Researcher: What surface does this nanobody cover on its target, a cyanobacterial protein of the TIGR03792 family?

The target is: MVIEFLRIEVTAQYREQYLQLDREIWTTALAKCPGFISKEVLLNPNKPAEVILIIRWASREEWKSTSCQLLAEVEAQFALATGSIHHQIIESVEYQVIAQ

The starting nanobody is: EVQLVESGGGVVQPGGSLRLSCAASGFTDDFDIMYWYRQAAGIERELIASIVTGGKSLYVDSVKGRFTISRDNSENTMYLQMNSLRAEDTGLYYCARYPLDPDRPSTYPDRENDYWGQGTLVTVSS

Computed backbone of the complex, before any changes:
Amino acid sequence: MVIEFLRIEVTAQYREQYLQLDREIWTTALAKCPGFISKEVLLNPNKPAEVILIIRWASREEWKSTSCQLLAEVEAQFALATGSIHHQIIESVEYQVIAQ
Amino acid sequence: EVQLVESGGGVVQPGGSLRLSCAASGFTDDFDIMYWYRQAAGIERELIASIVTGGKSLYVDSVKGRFTISRDNSENTMYLQMNSLRAEDTGLYYCARYPLDPDRPSTYPDRENDYWGQGTLVTVSS
């Protein structure tokens, strides 16, 4: 199992709207991808302009096999929907999950 | 080296038409998203249309039915056909490209890696 960790900076005033669009567009699309397990959204109450995404995949192979065409279509839709809402990935990390 | 060059801007009367071109060079990726943005004076740049390699074209409501984005992969050129032009369409038009790399570190694209042209001016006035 592999985890994608994404730290995203987003204009604080529009964070709630950003998260709604992210759920409707990105989460909806990822839920159909082979190997997708879950996506969690974390908010730090002391950082109103920050969002953390935790995306779990069954394997790295399945995660990396996601169609570039699908990813491009989802991003194109998301870019149009978010419009002028500033958002940027400021940290991206891959974790391998090990059993304890 | 990646380059984008816009052309086809000019002055037209309301109701007129223009066709913008975006010539792209230096690309090695199989998949990308190409965009048209516009910027009127004193306003933030607005995304107006997008096209995905081998895929769909998308538009904002303000241009839907009037503008058509297309691309010719054999010439590495994207076009924006603009019909029924209005005064509010006046602005500097930019093309942009986001390459999709299968080896990138995340599922979500990093927008800070977009490539941009210098823009072509469209003026709609009587």

Modeller: It covers the target helix running from C68 to L80 and a neighbouring hydrophobic patch around L6, W26 and L53. The binder's CDR1, CDR2 and some framework residues lie along the helix, while CDR3 reaches into the patch. Numbering is sequential along each chain, without an antibody scheme. Every structure and binding outcome here is computed, and none is measured.

Researcher: With the starting design as the parent, what do L100I and P105L in CDR3 do?

Modeller: Predicted affinity is about the same. The isoleucine keeps the leucine's contact with target A72 and adds C68, while position 105 stays peripheral. Binder Y35 gains target A79, but binder P102 loses C68, so the packing may simply be redistributed. The parent stays unless a candidate outranks it.

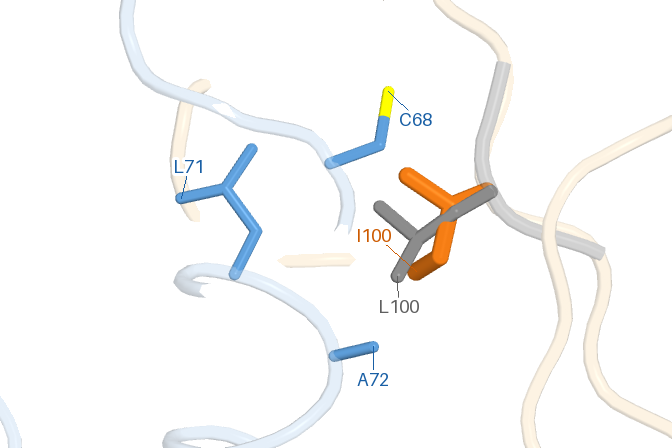
L100I beside target C68, L71 and A72, with the old side chain gray, the new one orange and target residues blue. Dashes in these pictures mark polar contacts in a single prediction; only those that persist from model to model count as bonds in the text.

Researcher: What about F31M in CDR1 with R111I in CDR3?

Modeller: This candidate ranks worse. Binder position 31 moves from target C68 to Q69. The arginine's salt bridge to target E75 becomes mere packing, and binder T107 and E112 lose contacts too. Isoleucine cannot offset a negative charge, which may matter, though either change could be responsible.

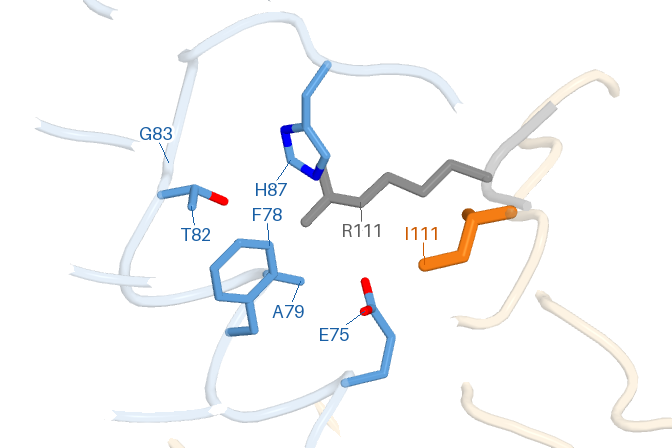
R111I near target E75, F78 and H87.

Researcher: And I33V in CDR1 with E112S in CDR3?

Modeller: It ranks about level with the parent. The smaller valine still meets target A72 and trades E75 for A76, while serine gives up most of the contact with target Q88. A new backbone hydrogen bond from binder T53 to target Q69 may compensate.

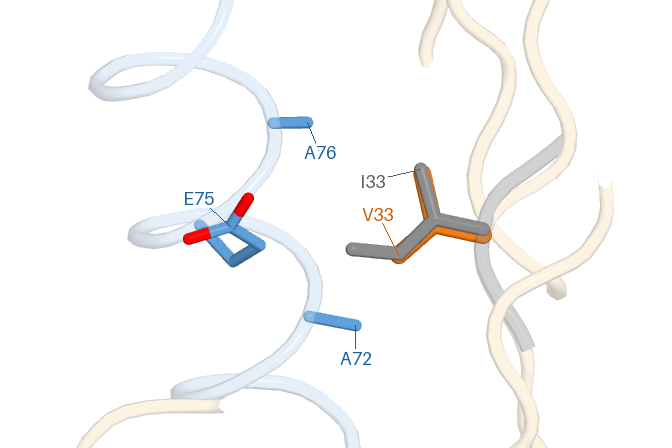
I33V among target A72, E75 and A76.

Researcher: How does Y35E in CDR1 fare alongside S106R, Y108D and D110L in CDR3?

Modeller: Predicted affinity is far lower, and the binder shifts on the target. Its Y108 normally lies against target L6, D22, W26, L53 and I55 and hydrogen bonds to D22 and K39. Aspartate keeps none of this, meeting I89 instead, while the new arginine takes up W26. Binder R104 and T107 also lose hydrogen bonds. Replacing an aromatic ring with a short acid at a hydrophobic patch is a likely cause, but four changes share the result.

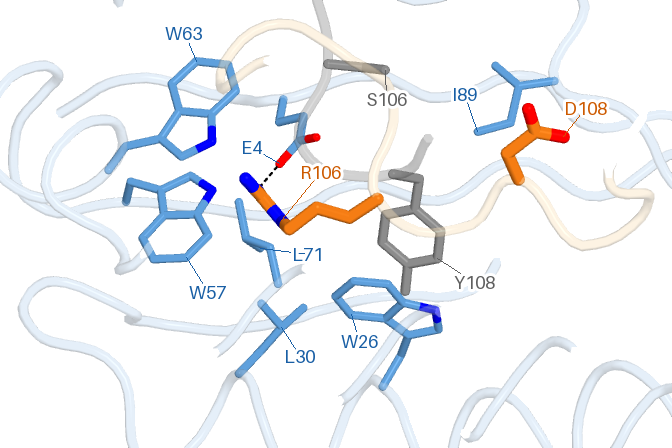
Y108D and S106R near target W26, W63 and I89, with the old binder laid onto the new pose.

Researcher: What does G54M do in CDR2?

Modeller: The ranking hardly moves. Glycine's backbone hydrogen bond to target Q69 disappears, and methionine only grazes that residue, suggesting that this bond is dispensable.

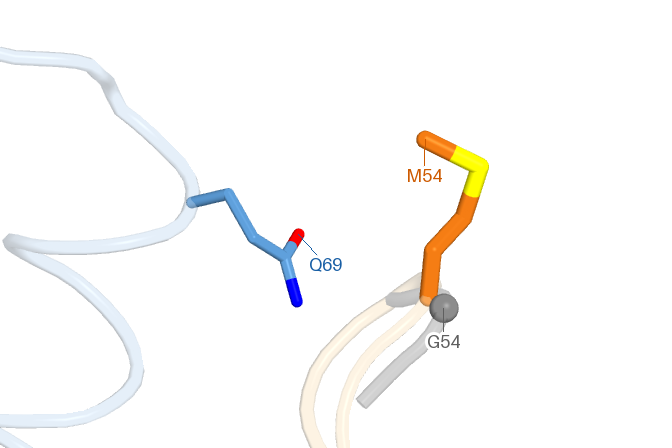
G54M beside target Q69.

Researcher: What happens with I33N in CDR1?

Modeller: Predicted affinity is lower. Isoleucine rests against target A72 and E75, whereas asparagine stays against A72 and hydrogen bonds to its backbone and to E75. A polar group must shed water to enter an interface, and these bonds may not repay that cost.

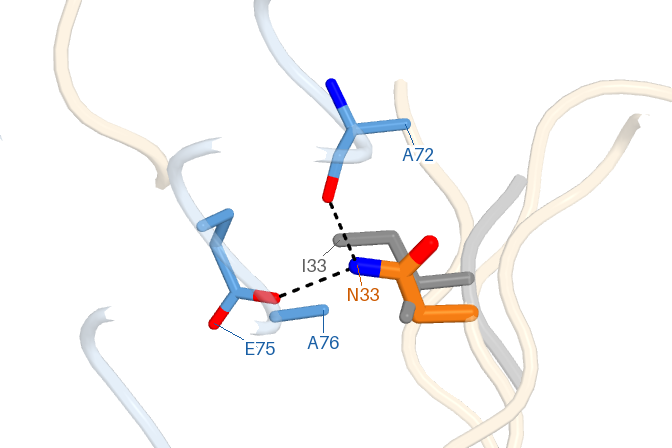
I33N with target A72, E75 and A76.

Researcher: And R111L alone, in CDR3?

Modeller: It ranks worse. Leucine scarcely reaches target E75, so the salt bridge goes, and binder E112 comes away from target Q88. This single change suggests that arginine's charge or reach is useful in this parent.

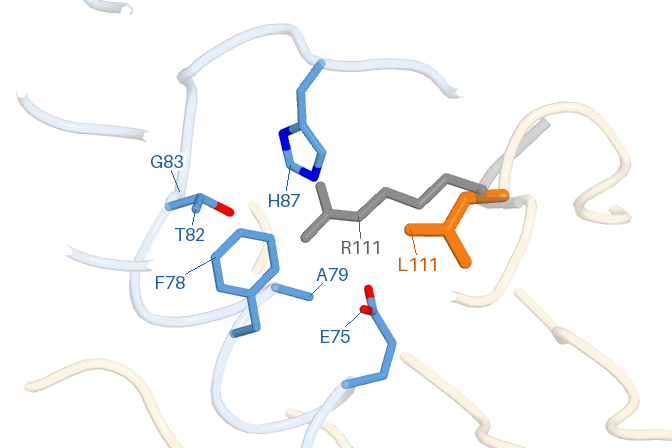
R111L near target E75, A79 and H87.

Researcher: What of Y59M in CDR2 with R104L, T107R and R111T in CDR3?

Modeller: The candidate ranks worse than the parent. Arginine at 107 lies against target L6 and W26 but lacks threonine's hydrogen bonds to E4 and W63. Leucine at 104 keeps the backbone bond to target K64 and loses L71, while threonine at 111 exchanges the E75 salt bridge for a bond to the backbone of target H87. Position 59 stays marginal. The lost polar pairings are plausible causes, though none is isolated.

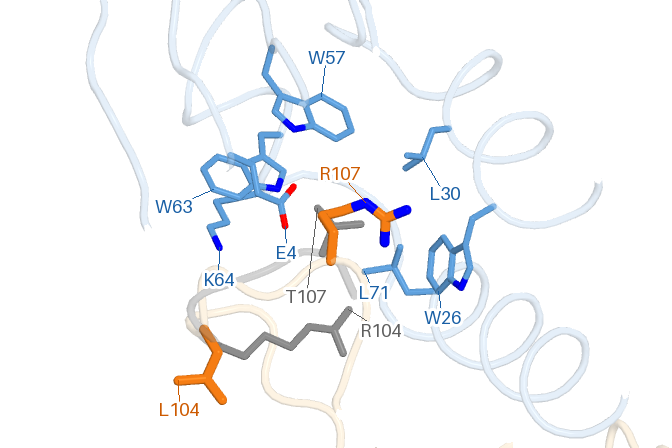
T107R and R104L near target E4, W26, W63 and K64.

Researcher: Suppose all three CDRs change, with F31L, V52A, L58H and T107Q?

Modeller: Predicted affinity is much lower. In the parent, the first three positions cover the target helix from C68 to L80, and T107 bonds to target E4 and W63. The candidate cannot be placed reliably on the target, so there are no new contacts to interpret.

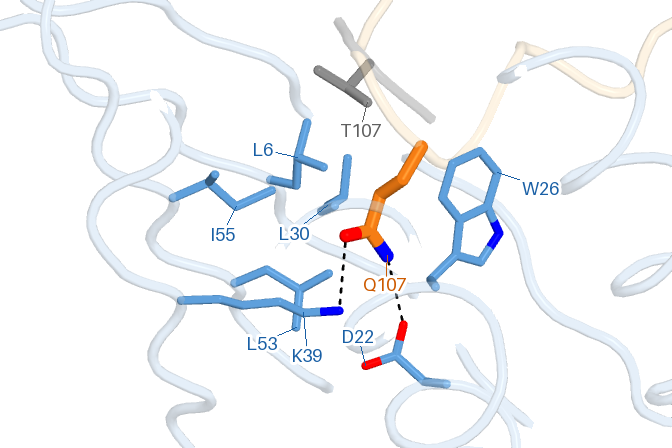
T107Q with target L6, D22 and W26.

Researcher: And Y59W in CDR2 with P102V, T107V and Y108M in CDR3?

Modeller: That ranks far worse. Valine resembles threonine in shape but has no hydroxyl, and position 107 loses its bonds to target E4 and W63. Methionine leaves the tyrosine's patch for target E75 and F78. Position 59 remains marginal, and new hydrogen bonds from binder V102 and S106 do not rescue the candidate. Disruption at 107 and 108 seems the likeliest explanation.

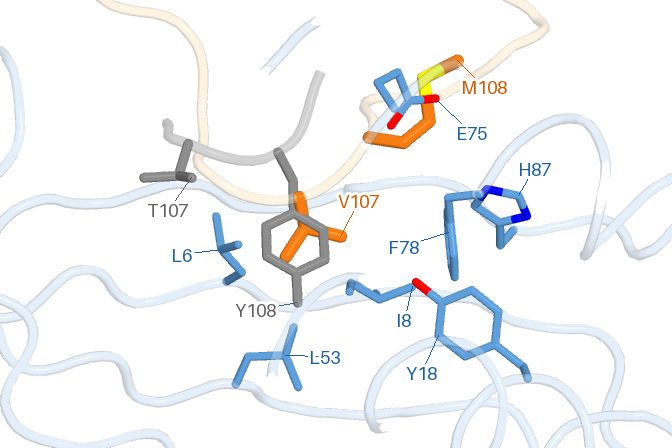
Y108M and T107V near target L6, L53, E75 and F78.

Researcher: What about L100I with P109G, both in CDR3?

Modeller: Predicted affinity is higher, and this candidate becomes the parent. Proline rests against target W26 and E75, whereas glycine forms a backbone hydrogen bond to E75. Isoleucine again adds target C68, and binder I33 and Y35 gain target A76 and A79, respectively. Glycine's flexibility and free backbone NH may help the loop settle, though P109G never appears alone. Binder R111 loses its salt bridge, so that pairing is not essential here.

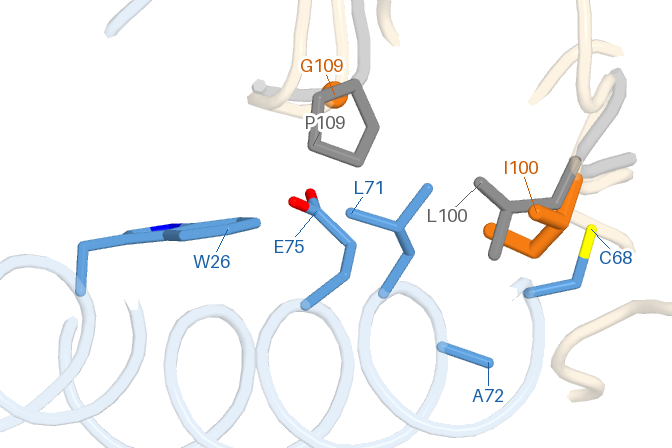
P109G and L100I near target W26, C68, A72 and E75.

Researcher: On that parent, what comes of Y35M, G55H, I100D and T107M, spread across the three CDRs?

Modeller: The candidate ranks far worse, and its placement on the target is too uncertain to read. In the parent, binder Y35 meets target A79, G55 just brushes Q69, I100 covers C68 and A72, and T107 bonds to E4 and W63. An acid at a nonpolar contact and the missing threonine hydroxyl are both suspects, but cannot be separated.

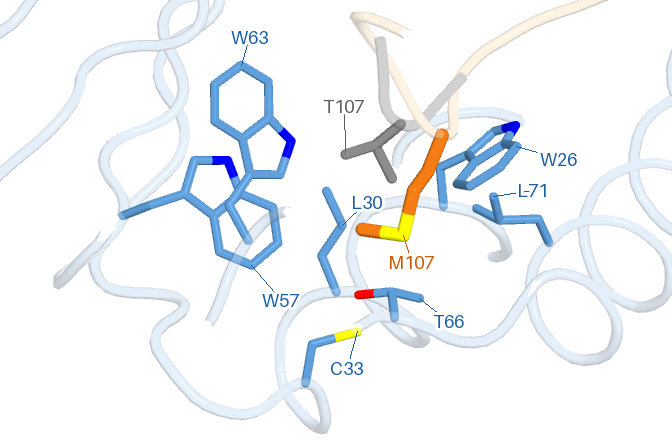
T107M with target W26, W57 and W63.

Researcher: How does F31V in CDR1 compare with the parent?

Modeller: It ranks better and is carried forward. Phenylalanine touches target C68 and Q69, while valine touches only C68. A compact side chain may fit this end of the helix more easily, but the contacts alone do not explain the gain.

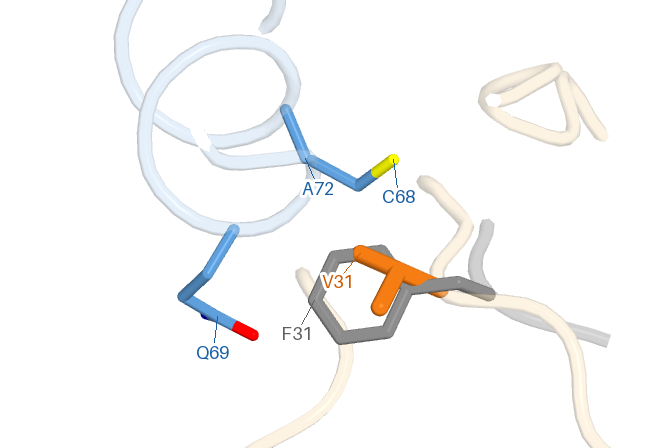
F31V beside target C68, Q69 and A72.

Researcher: What do V52T and K56T do in CDR2?

Modeller: Predicted affinity is essentially unchanged, so the parent stays. Threonine at 52 keeps valine's contacts with target A72 and E73. Threonine at 56 hydrogen bonds to E73, where lysine has no consistent partner. Binder T53 loses its backbone bond to target Q69, which may cancel the gain.

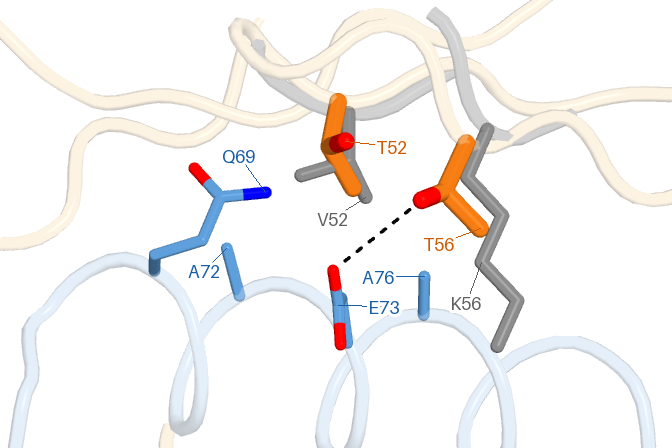
V52T and K56T near target Q69, A72 and E73.

Researcher: And I33L in CDR1?

Modeller: This one ranks worse. Leucine keeps target E75 and A76 but lets go of A72, and binder Y35 and I100 lose target A79 and L71, respectively. Leucine and isoleucine are the same size, so shape probably matters: branching next to the backbone, shared by isoleucine and the tolerated valine, seems to suit this spot.

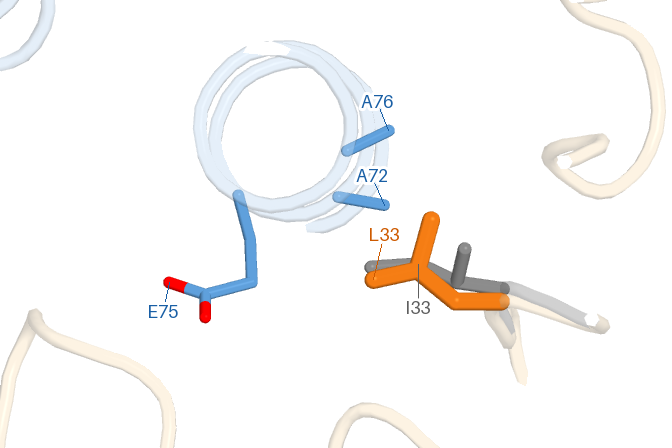
I33L among target A72, E75 and A76.

Researcher: How about I33M and Y35M in CDR1, S50A in CDR2 and R104D in CDR3?

Modeller: Together they lower predicted affinity. Methionine at 33 also misses target A72, position 35 loses A79, and position 50 stays at the fringe. Aspartate at 104 replaces arginine's backbone bond and L71 contact with salt bridges to target R60 and K64. Nearby, binder P105 changes partners and T107 loses its backbone bond to target E4. Poorer helix packing and a rearranged loop may outweigh the new charge pairs.

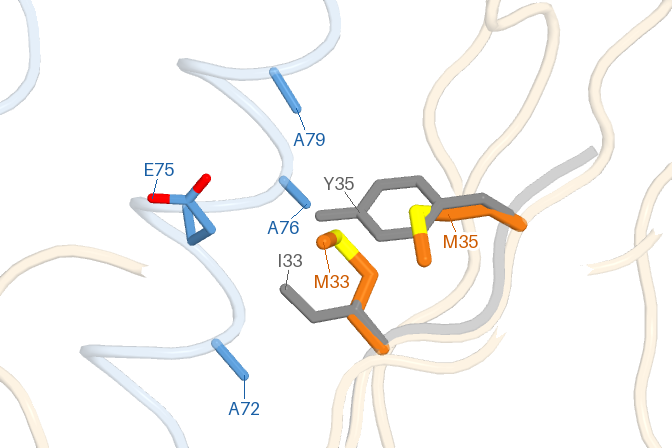
I33M and Y35M near target A72, E75, A76 and A79.

Researcher: What happens when V52T and K56T come with P105L and D114L in CDR3?

Modeller: The candidate ranks better and becomes the parent. Binder T56 again bonds to target E73, and T52 now adds a hydrogen bond to Q69 while keeping A72 and E73, though binder T53 again loses its bond. Leucine at 105 retains proline's backbone bond to target S92, and position 114 makes no lasting contact either way. The extra bond may help, but the two threonines alone are neutral, so the contacts explain this gain only in part.

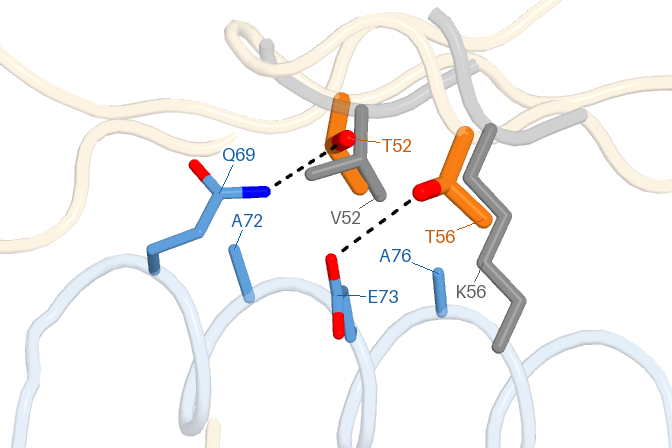
V52T and K56T beside target Q69, A72, E73 and A76.

Researcher: And S50A by itself, in CDR2?

Modeller: The ranking is about the same, and the parent stays. Serine only skims target A76, and alanine skims A76 and L80, so the hydroxyl appears to contribute little.

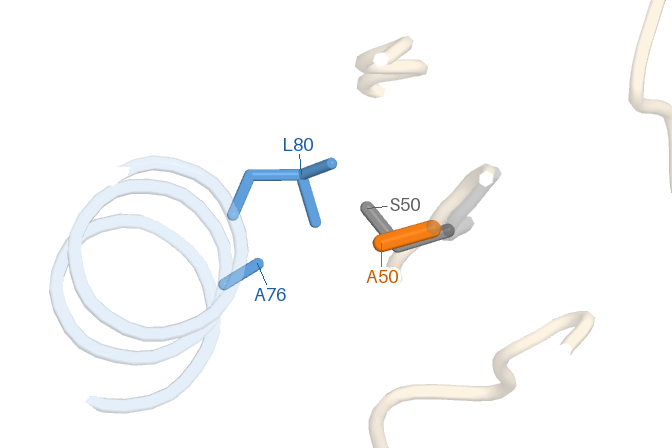
S50A near target A76 and L80.

Researcher: Which design ranks best overall?

Modeller: The one carrying F31V, V52T, K56T, L100I, P105L, P109G and D114L. It ranks far better than the start, and its interface is predicted with confidence.

Its sequence is: EVQLVESGGGVVQPGGSLRLSCAASGFTDDVDIMYWYRQAAGIERELIASITTGGTSLYVDSVKGRFTISRDNSENTMYLQMNSLRAEDTGLYYCARYPIDPDRLSTYGDRENLYWGQGTLVTVSS

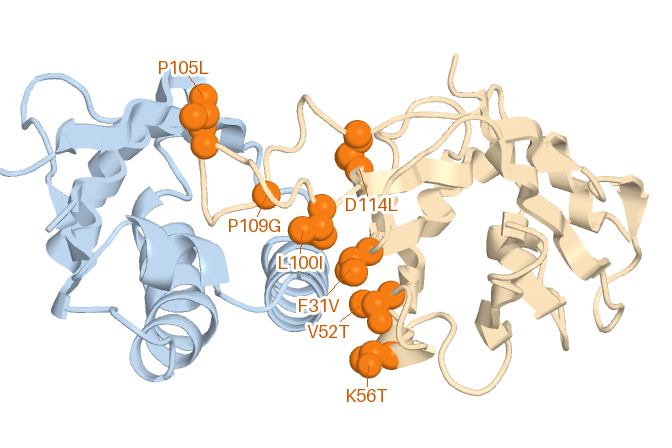
The whole final complex, with the target pale blue, the binder pale orange and the side chains that differ from the start as orange spheres.

Researcher: What does this target want from a binder?

Modeller: The predictions favor keeping binder T107 and Y108: a small hydroxyl side chain to bond with target E4 and W63, and an aromatic ring that covers the hydrophobic patch while bonding to D22 and K39. Every candidate replacing either ranks worse, although always with other changes alongside.

Along the target helix, they favor compact, branched hydrophobic residues at binder 31, 33 and 100, with binder Y35, L47, L58 and V60 covering the stretch from target A76 to L80. Glycine at binder 109 and threonines at 52 and 56, which bond to the helix's polar residues, are favored as parts of combinations. Arginine remains preferred at binder 104 and 111, while 50 and 54 tolerate the changes tried.

They disfavor asparagine or leucine at binder 33, aliphatic replacements at 111, and giving up a close fit merely to add a hydrogen bond or salt bridge.